# Shaping a nanobody against an S24/S26 family peptidase

Target, an S24/S26 family peptidase from Terasakiella sp.: MFGLHILKIKGQSMVPTLHCGDFVLIKVAAAHRFYEVRDIVIIKRLGEAMMIKRIACRNSDGSYKLAGDNVDSIPKVDIGNVQQQQIVAKALIKLTPTGLCFL

Starting nanobody: QVQLQESGGGLVQAGGSLRLSCAASGSVSTNTLFGWYRQAPGKQRELVAVILGGITLYADSVKGRFTISRDNAKNTVYLQMDSLRPEDTAVYYCNALDILSPGPPYWGQGTQVTVSS

Predicted structure:
Amino acid sequence: MFGLHILKIKGQSMVPTLHCGDFVLIKVAAAHRFYEVRDIVIIKRLGEAMMIKRIACRNSDGSYKLAGDNVDSIPKVDIGNVQQQQIVAKALIKLTPTGLCFL
Amino acid sequence: QVQLQESGGGLVQAGGSLRLSCAASGSVSTNTLFGWYRQAPGKQRELVAVILGGITLYADSVKGRFTISRDNAKNTVYLQMDSLRPEDTAVYYCNALDILSPGPPYWGQGTQVTVSS
């Protein structure tokens, strides 16, 4: 099972898709794989905590703009210009009280 | 298509043990994520354990007492339940999802576990 891990979600930015305390199955990022719009990814920037966000669009230079799903969170700040190398994993499956669910 | 059939439930005294089985048929592979869920009367269904290859996860309430395992030759997932408590009383459901194939998960029909004081 190459690069598969289970991660516990913290924070509220992906509500209602993911809630604090949810578990997700993630796949560690591959260097040559491009991510698609609507993929849920985990990013790591230098000096920052890991964040989980949805890809909103791909920029012309190959970087990504990301957003949280929570319309009530502070802001729909595009996390703009996220580079491929800053994406550390893709979330695949939510493990919820109601069942296993694709993201 | 995957079909799941649970078995092994029953009545057991507190402190006892049971082993649940989930026999899977159809399109199962090493990429099939299996889970055990349980639902007590009047309560929300809750995750008990999951297995995918060498990866396992347990709910805190069962950690150290329950063990999930898989026999790939028989396409059967087990839940060994030791040191059972009355609060483990529930219908136990097997659940499966192929991580490579988007779609809804498959559910078994459930097996009743009743732990008496």

The site is a largely hydrophobic patch of strands and loops, including target Leu4, Ile6, Phe23, Leu25 and much of the stretch from Ile93 to Phe102. The nanobody meets it with its three CDR loops and part of its framework.

All structures and binding outcomes here come from computer prediction, not measurement. Numbering runs sequentially along each chain, and residues belong to the nanobody unless marked as the target's. Each step is compared with the working design, the best so far.

## Step 1: Gly35Leu

What does leucine do in place of this CDR1 glycine?

Result: Computed binding drops sharply. Gly35 only grazes target Leu100, and with leucine no reliable complex emerges. There may be too little room for a large side chain.

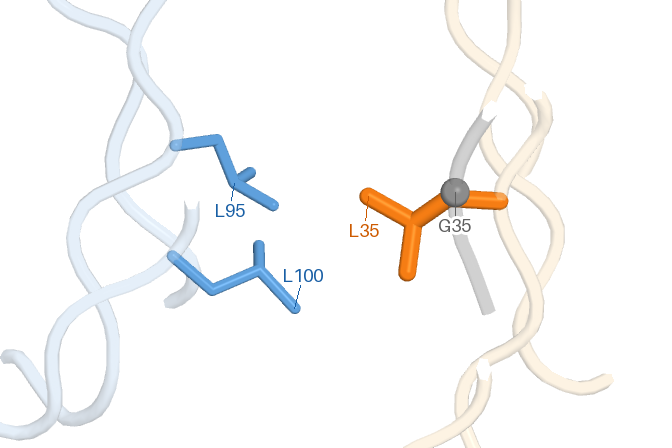
Gly35Leu beside target Leu95 and Leu100, with the old side chain gray, the new one orange and target residues blue. These views use one predicted model apiece and draw its polar contacts as dashes; the text follows the consensus of the predictions, so the two can differ.

## Step 2: Gly53Ser, Ile99Val, Ser101Gly

How do one CDR2 swap and two CDR3 swaps fare together?

Result: The variant comes out far behind in the prediction. Originally, Ile99 rests against target Ile93, Ser101 brushes target Phe102, and Gly53 has no consistent partner. The variant cannot be placed confidently, and no single swap can be blamed.

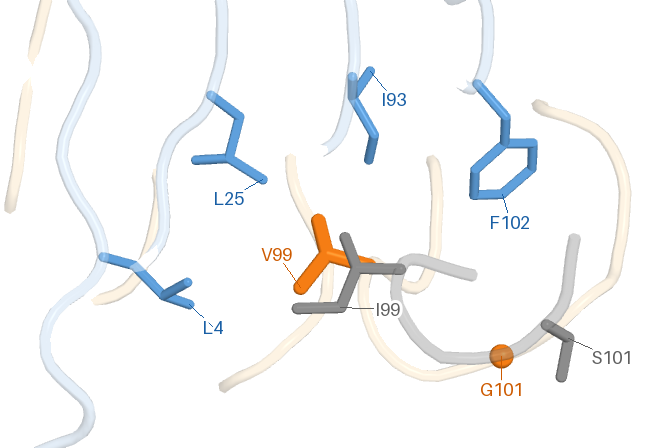
Ile99Val and Ser101Gly with target Leu4, Leu25, Ile93 and Phe102.

## Step 3: Leu57Phe

What happens with an aromatic ring at this CDR2 position?

Result: The swap is predicted to diminish binding. Both residues contact target Ile6 and Phe23, but framework Tyr37 loses its packing against target Thr96. The bulkier ring may shift how the nanobody sits.

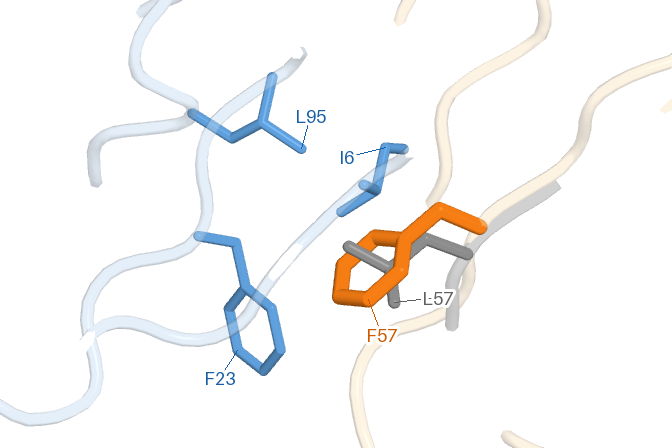
Leu57Phe with target Ile6, Phe23 and Leu95.

## Step 4: Gly103Met

How does methionine fare in place of this CDR3 glycine?

Result: Predicted binding falls steeply. Gly103 lightly touches target Phe102, while the variant has no dependable placement. The loop may rely on glycine's backbone freedom.

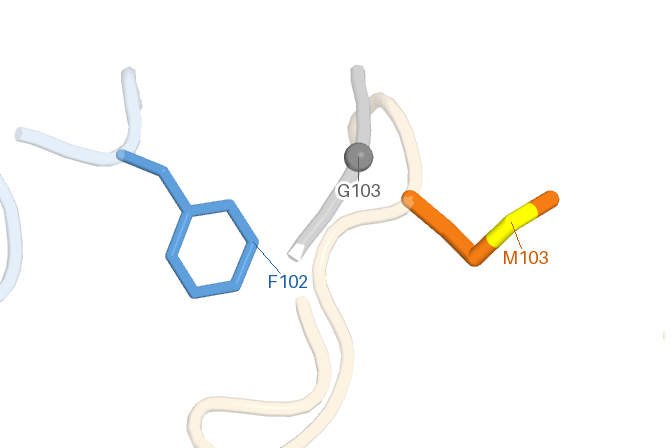
Gly103Met near target Phe102.

## Step 5: Gly35Tyr

What about tyrosine at position 35 in CDR1?

Result: This variant is predicted to bind far more weakly. Glycine's glancing contact with target Leu100 gives way to an uncertain complex. Aliphatic and aromatic replacements fare alike, suggesting that bulk is the problem.

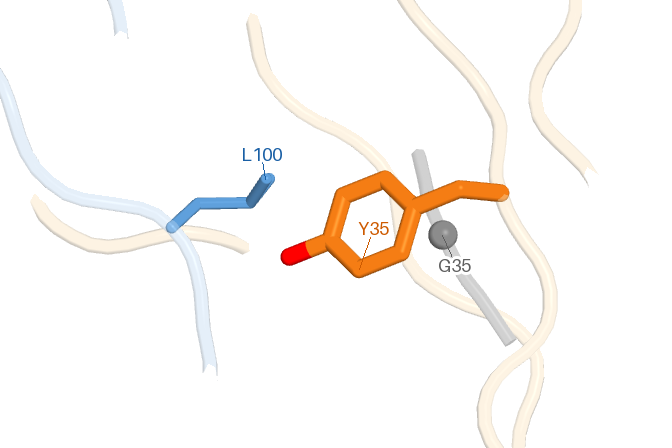
Gly35Tyr near target Leu100.

## Step 6: Leu33Met

What does a longer, unbranched side chain do here in CDR1?

Result: Computed binding goes up, and Met33 enters the working design. It keeps leucine's contacts with target Ile93 and Leu100 and adds target Leu95. Framework Leu47 also gains target Leu95, although Tyr37 stops packing against target Thr96. Flexible methionine probably fits this hydrophobic surface more closely.

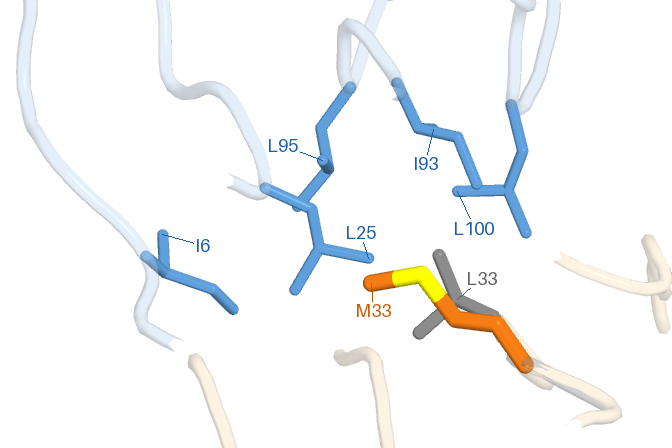
Leu33Met with target Ile6, Leu25, Ile93, Leu95 and Leu100.

## Step 7: Ile55Pro

How does proline fare at this CDR2 contact?

Result: It comes out behind in the prediction. Like isoleucine, it lies against target Leu4 and Ile6. Elsewhere, Met33 gains target Leu25 and Leu52 loses target Met1. Proline's constrained backbone may reshape the loop unfavorably.

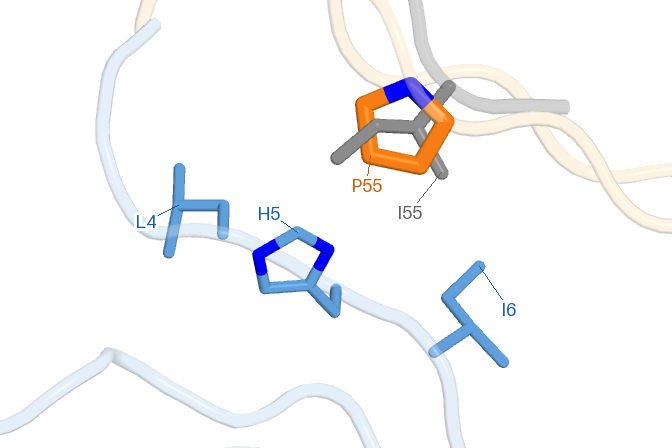
Ile55Pro with target Leu4, His5 and Ile6.

## Step 8: Thr30Ile

What follows from making this CDR1 residue more hydrophobic?

Result: Predicted binding is about unchanged, so Thr30 stays. Isoleucine turns a faint touch on target Met1 into packing, but contact with this chain end apparently adds little.

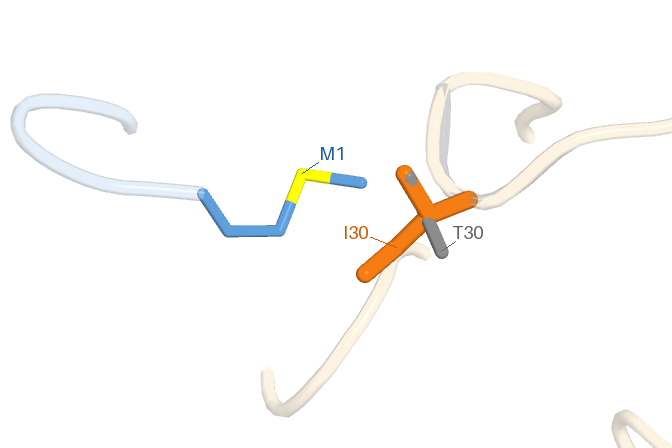
Thr30Ile beside target Met1.

## Step 9: Ile99Arg

What does a positive charge do at this CDR3 position?

Result: It is predicted to diminish binding greatly. In the working design, Ile99 nestles against target Leu4, Leu25 and Ile93, whereas arginine yields no convincing complex. Burying a charge among these nonpolar side chains is probably costly.

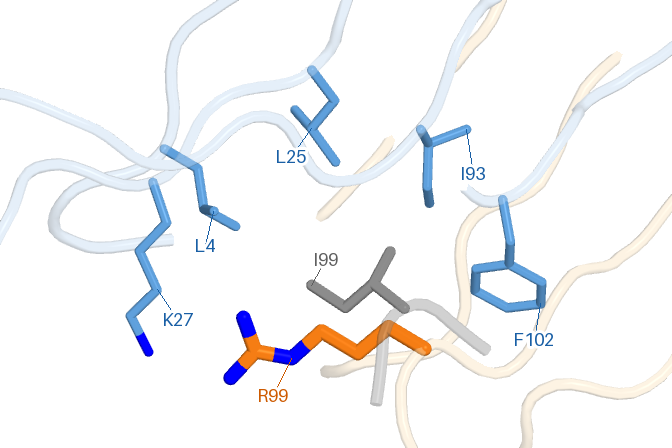
Ile99Arg with target Leu4, Leu25, Lys27, Ile93 and Phe102.

## Step 10: Gly103Met

How does this CDR3 swap fare with Met33 present?

Result: Computed binding goes down, though less severely than in step 4. Glycine's light touch on target Phe102 disappears, methionine finds no steady partner, and Leu52 loses target Met1. Again, the loop seems to prefer glycine.

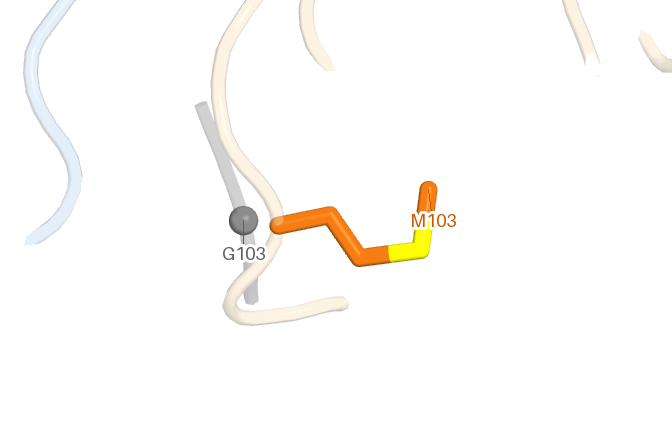
Gly103Met, with no target residue close enough to be drawn.

## Step 11: Gly53Arg, Ile55Leu, Ser101Arg

What happens with an arginine each in CDR2 and CDR3, plus leucine at position 55?

Result: The trio is predicted to boost binding and joins the working design. Leu55 retains target Leu4 and Ile6 and adds target His5. Position 53 trades a faint contact with target Met1 for one with target Phe2, position 101 still brushes target Phe102, and Leu52 loses target Met1. Leucine's broader packing is a plausible contributor, but the swaps' effects cannot be separated.

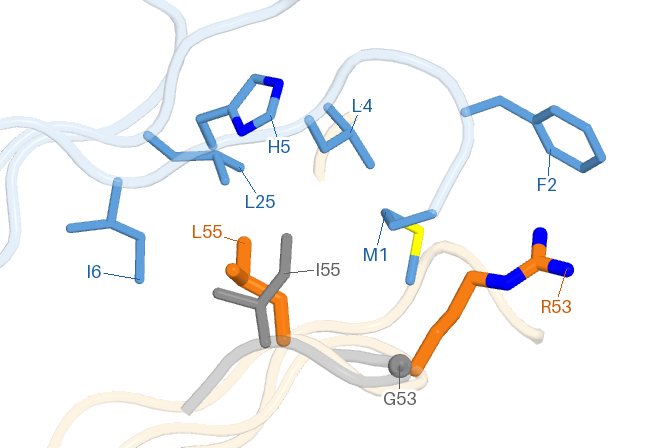
Ile55Leu and Gly53Arg with target Met1, Phe2, Leu4, His5, Ile6 and Leu25.

## Step 12: Leu52Tyr, Leu100Val, Arg101Tyr

How does a CDR2 tyrosine combine with two neighboring CDR3 swaps?

Result: The prediction puts this variant far behind. Beforehand, Leu52 sits against target Leu4 and Leu25, while nanobody Leu100 and Arg101 skim target Phe102. Afterward, no trustworthy arrangement is found. Position 52 has the most packing to lose, but any of the swaps could contribute.

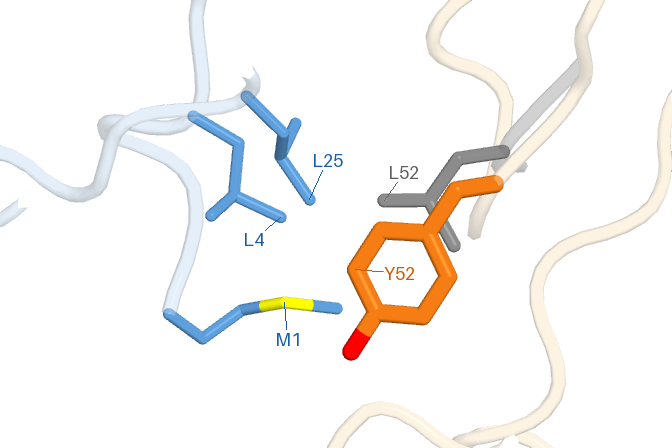
Leu52Tyr with target Met1, Leu4 and Leu25.

## Step 13: Leu52Tyr, Ala96Gly, Asp98Ser

What if the same tyrosine comes with two smaller CDR3 residues?

Result: Computed binding again drops sharply. Tyr52 keeps target Leu4 but loses target Leu25. Positions 96 and 98 retain their marginal contacts with target Leu100 and Phe102, respectively. Tyrosine may fit poorly in leucine's space, though it is never tested alone.

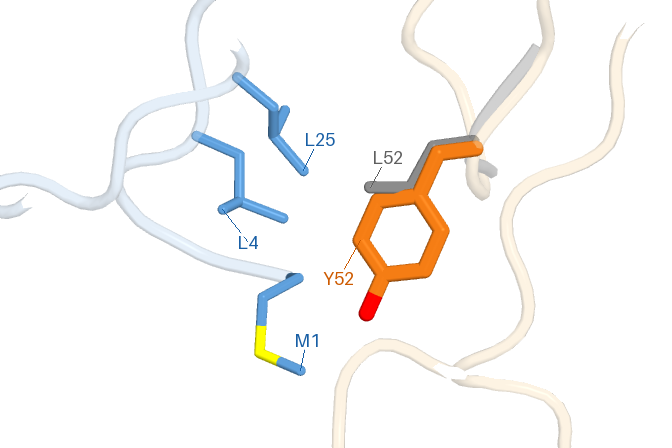
Leu52Tyr beside target Met1, Leu4 and Leu25.

## Step 14: Pro105Ser

What does serine do in place of proline late in CDR3?

Result: The variant is predicted to bind more tightly, and Ser105 is carried forward. Both residues only graze target Leu100, and Ile99 loses its packing against target Leu25 and Ile93. The contacts do not explain the gain.

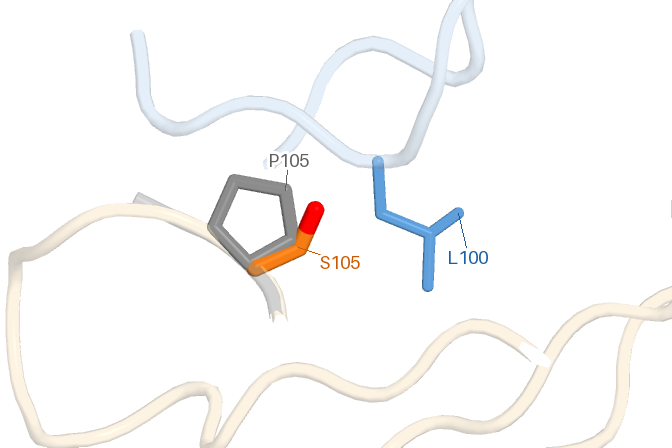
Pro105Ser near target Leu100.

## Step 15: Leu55Pro, Leu57Arg, Leu97Tyr

What happens when three leucines across CDR2 and CDR3 change together?

Result: Predicted binding is far weaker. In the working design, Leu55 covers target Leu4, His5 and Ile6; Leu57 meets target Ile6 and Phe23; and Leu97 contacts target Ile93, Leu100 and Phe102. The variant has no credible docking position. Backbone constraint, charge and bulk could each disrupt this packing.

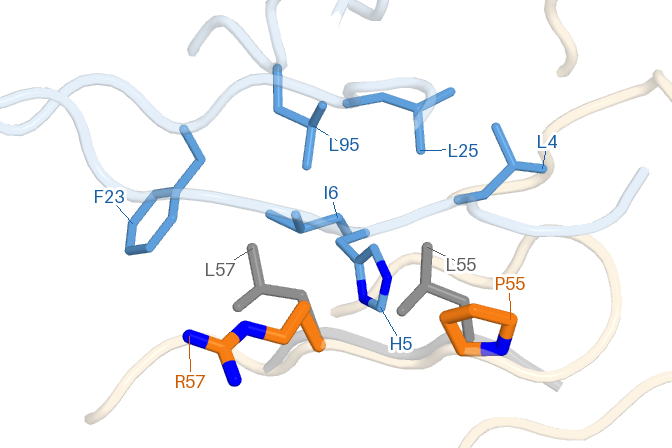
Leu57Arg and Leu55Pro, laid onto the earlier design's pose, with target Leu4, His5, Ile6, Phe23, Leu25 and Leu95.

## Step 16: Asn31Asp

What does a negative charge do here in CDR1?

Result: Computed binding holds roughly level, and Asn31 stays. Neither residue makes lasting contact with the target, which probably explains the tolerance.

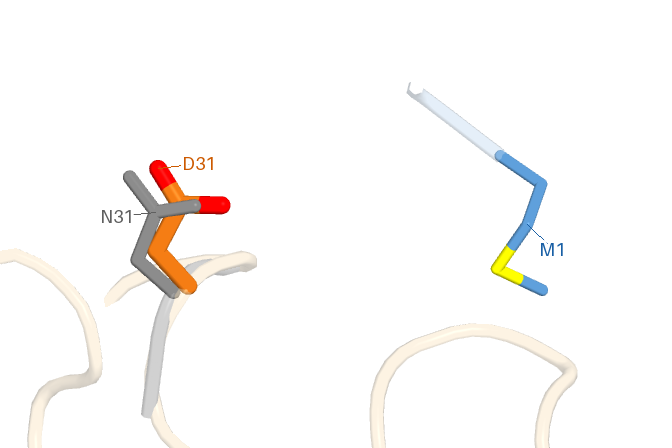
Asn31Asp with target Met1.

## Step 17: Arg101Phe

How does an aromatic ring compare with arginine in CDR3?

Result: The two come out about even in the prediction, so Arg101 remains. Each merely brushes target Phe102, suggesting that the charge here matters little.

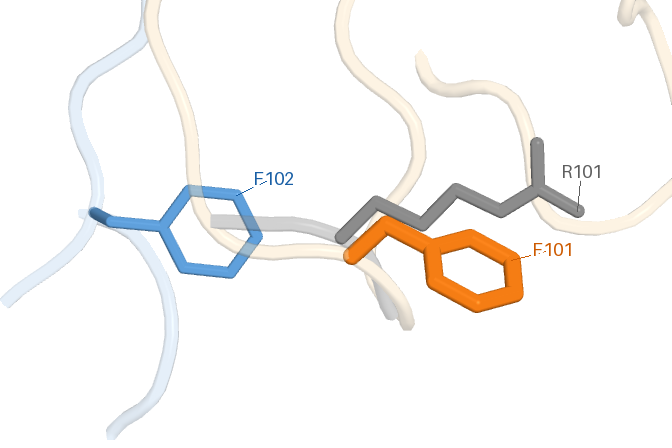
Arg101Phe near target Phe102.

## The final design

The best design carries Leu33Met, Gly53Arg, Ile55Leu, Ser101Arg and Pro105Ser. It comes out far ahead of the starting nanobody in the prediction, with a confidently modelled interface.

Final sequence: QVQLQESGGGLVQAGGSLRLSCAASGSVSTNTMFGWYRQAPGKQRELVAVILRGLTLYADSVKGRFTISRDNAKNTVYLQMDSLRPEDTAVYYCNALDILRPGPSYWGQGTQVTVSS

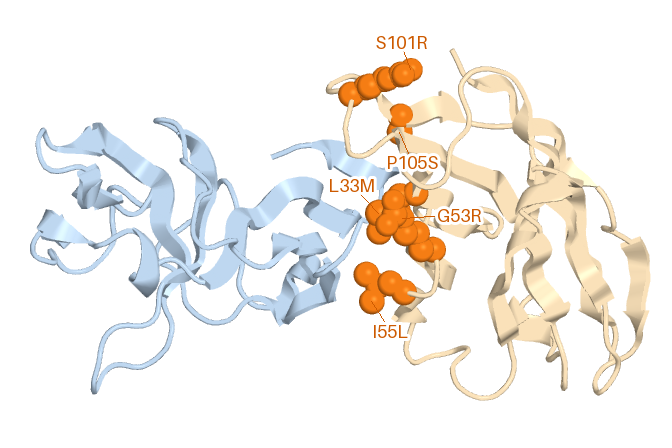
The whole final complex, with the target pale blue, the nanobody pale orange and side chains that differ from the start as orange spheres.

## What this target wants from a binder

The predictions favor aliphatic side chains fitted against the target's hydrophobic strands. In CDR2, leucines at 52, 55 and 57 together cover target Leu4, His5, Ile6, Phe23 and Leu25, while Arg53 rests on target Met1. Flexible Met33 joins Leu47 and Val50 on target Leu95. In CDR3, Leu97 spans target Ile93, Leu100 and Phe102, and Pro102 also meets target Phe102.

Hydrogen bonds complete the modelled interface: Tyr37 bonds to the backbone of target Thr96 and Leu100, and Asn95 to that of target Leu100. Nearby, the ring of Trp107 lies against target Thr98 and Gly99. These three nanobody positions are never varied, so their importance is inferred from contacts alone.

The predictions also favor glycine at 35 and 103, and serine over proline at 105. They disfavor proline at 55, phenylalanine at 57, arginine at 99 and, less certainly, tyrosine at 52. The single swaps at peripheral positions 30, 31 and 101 make little difference to computed binding.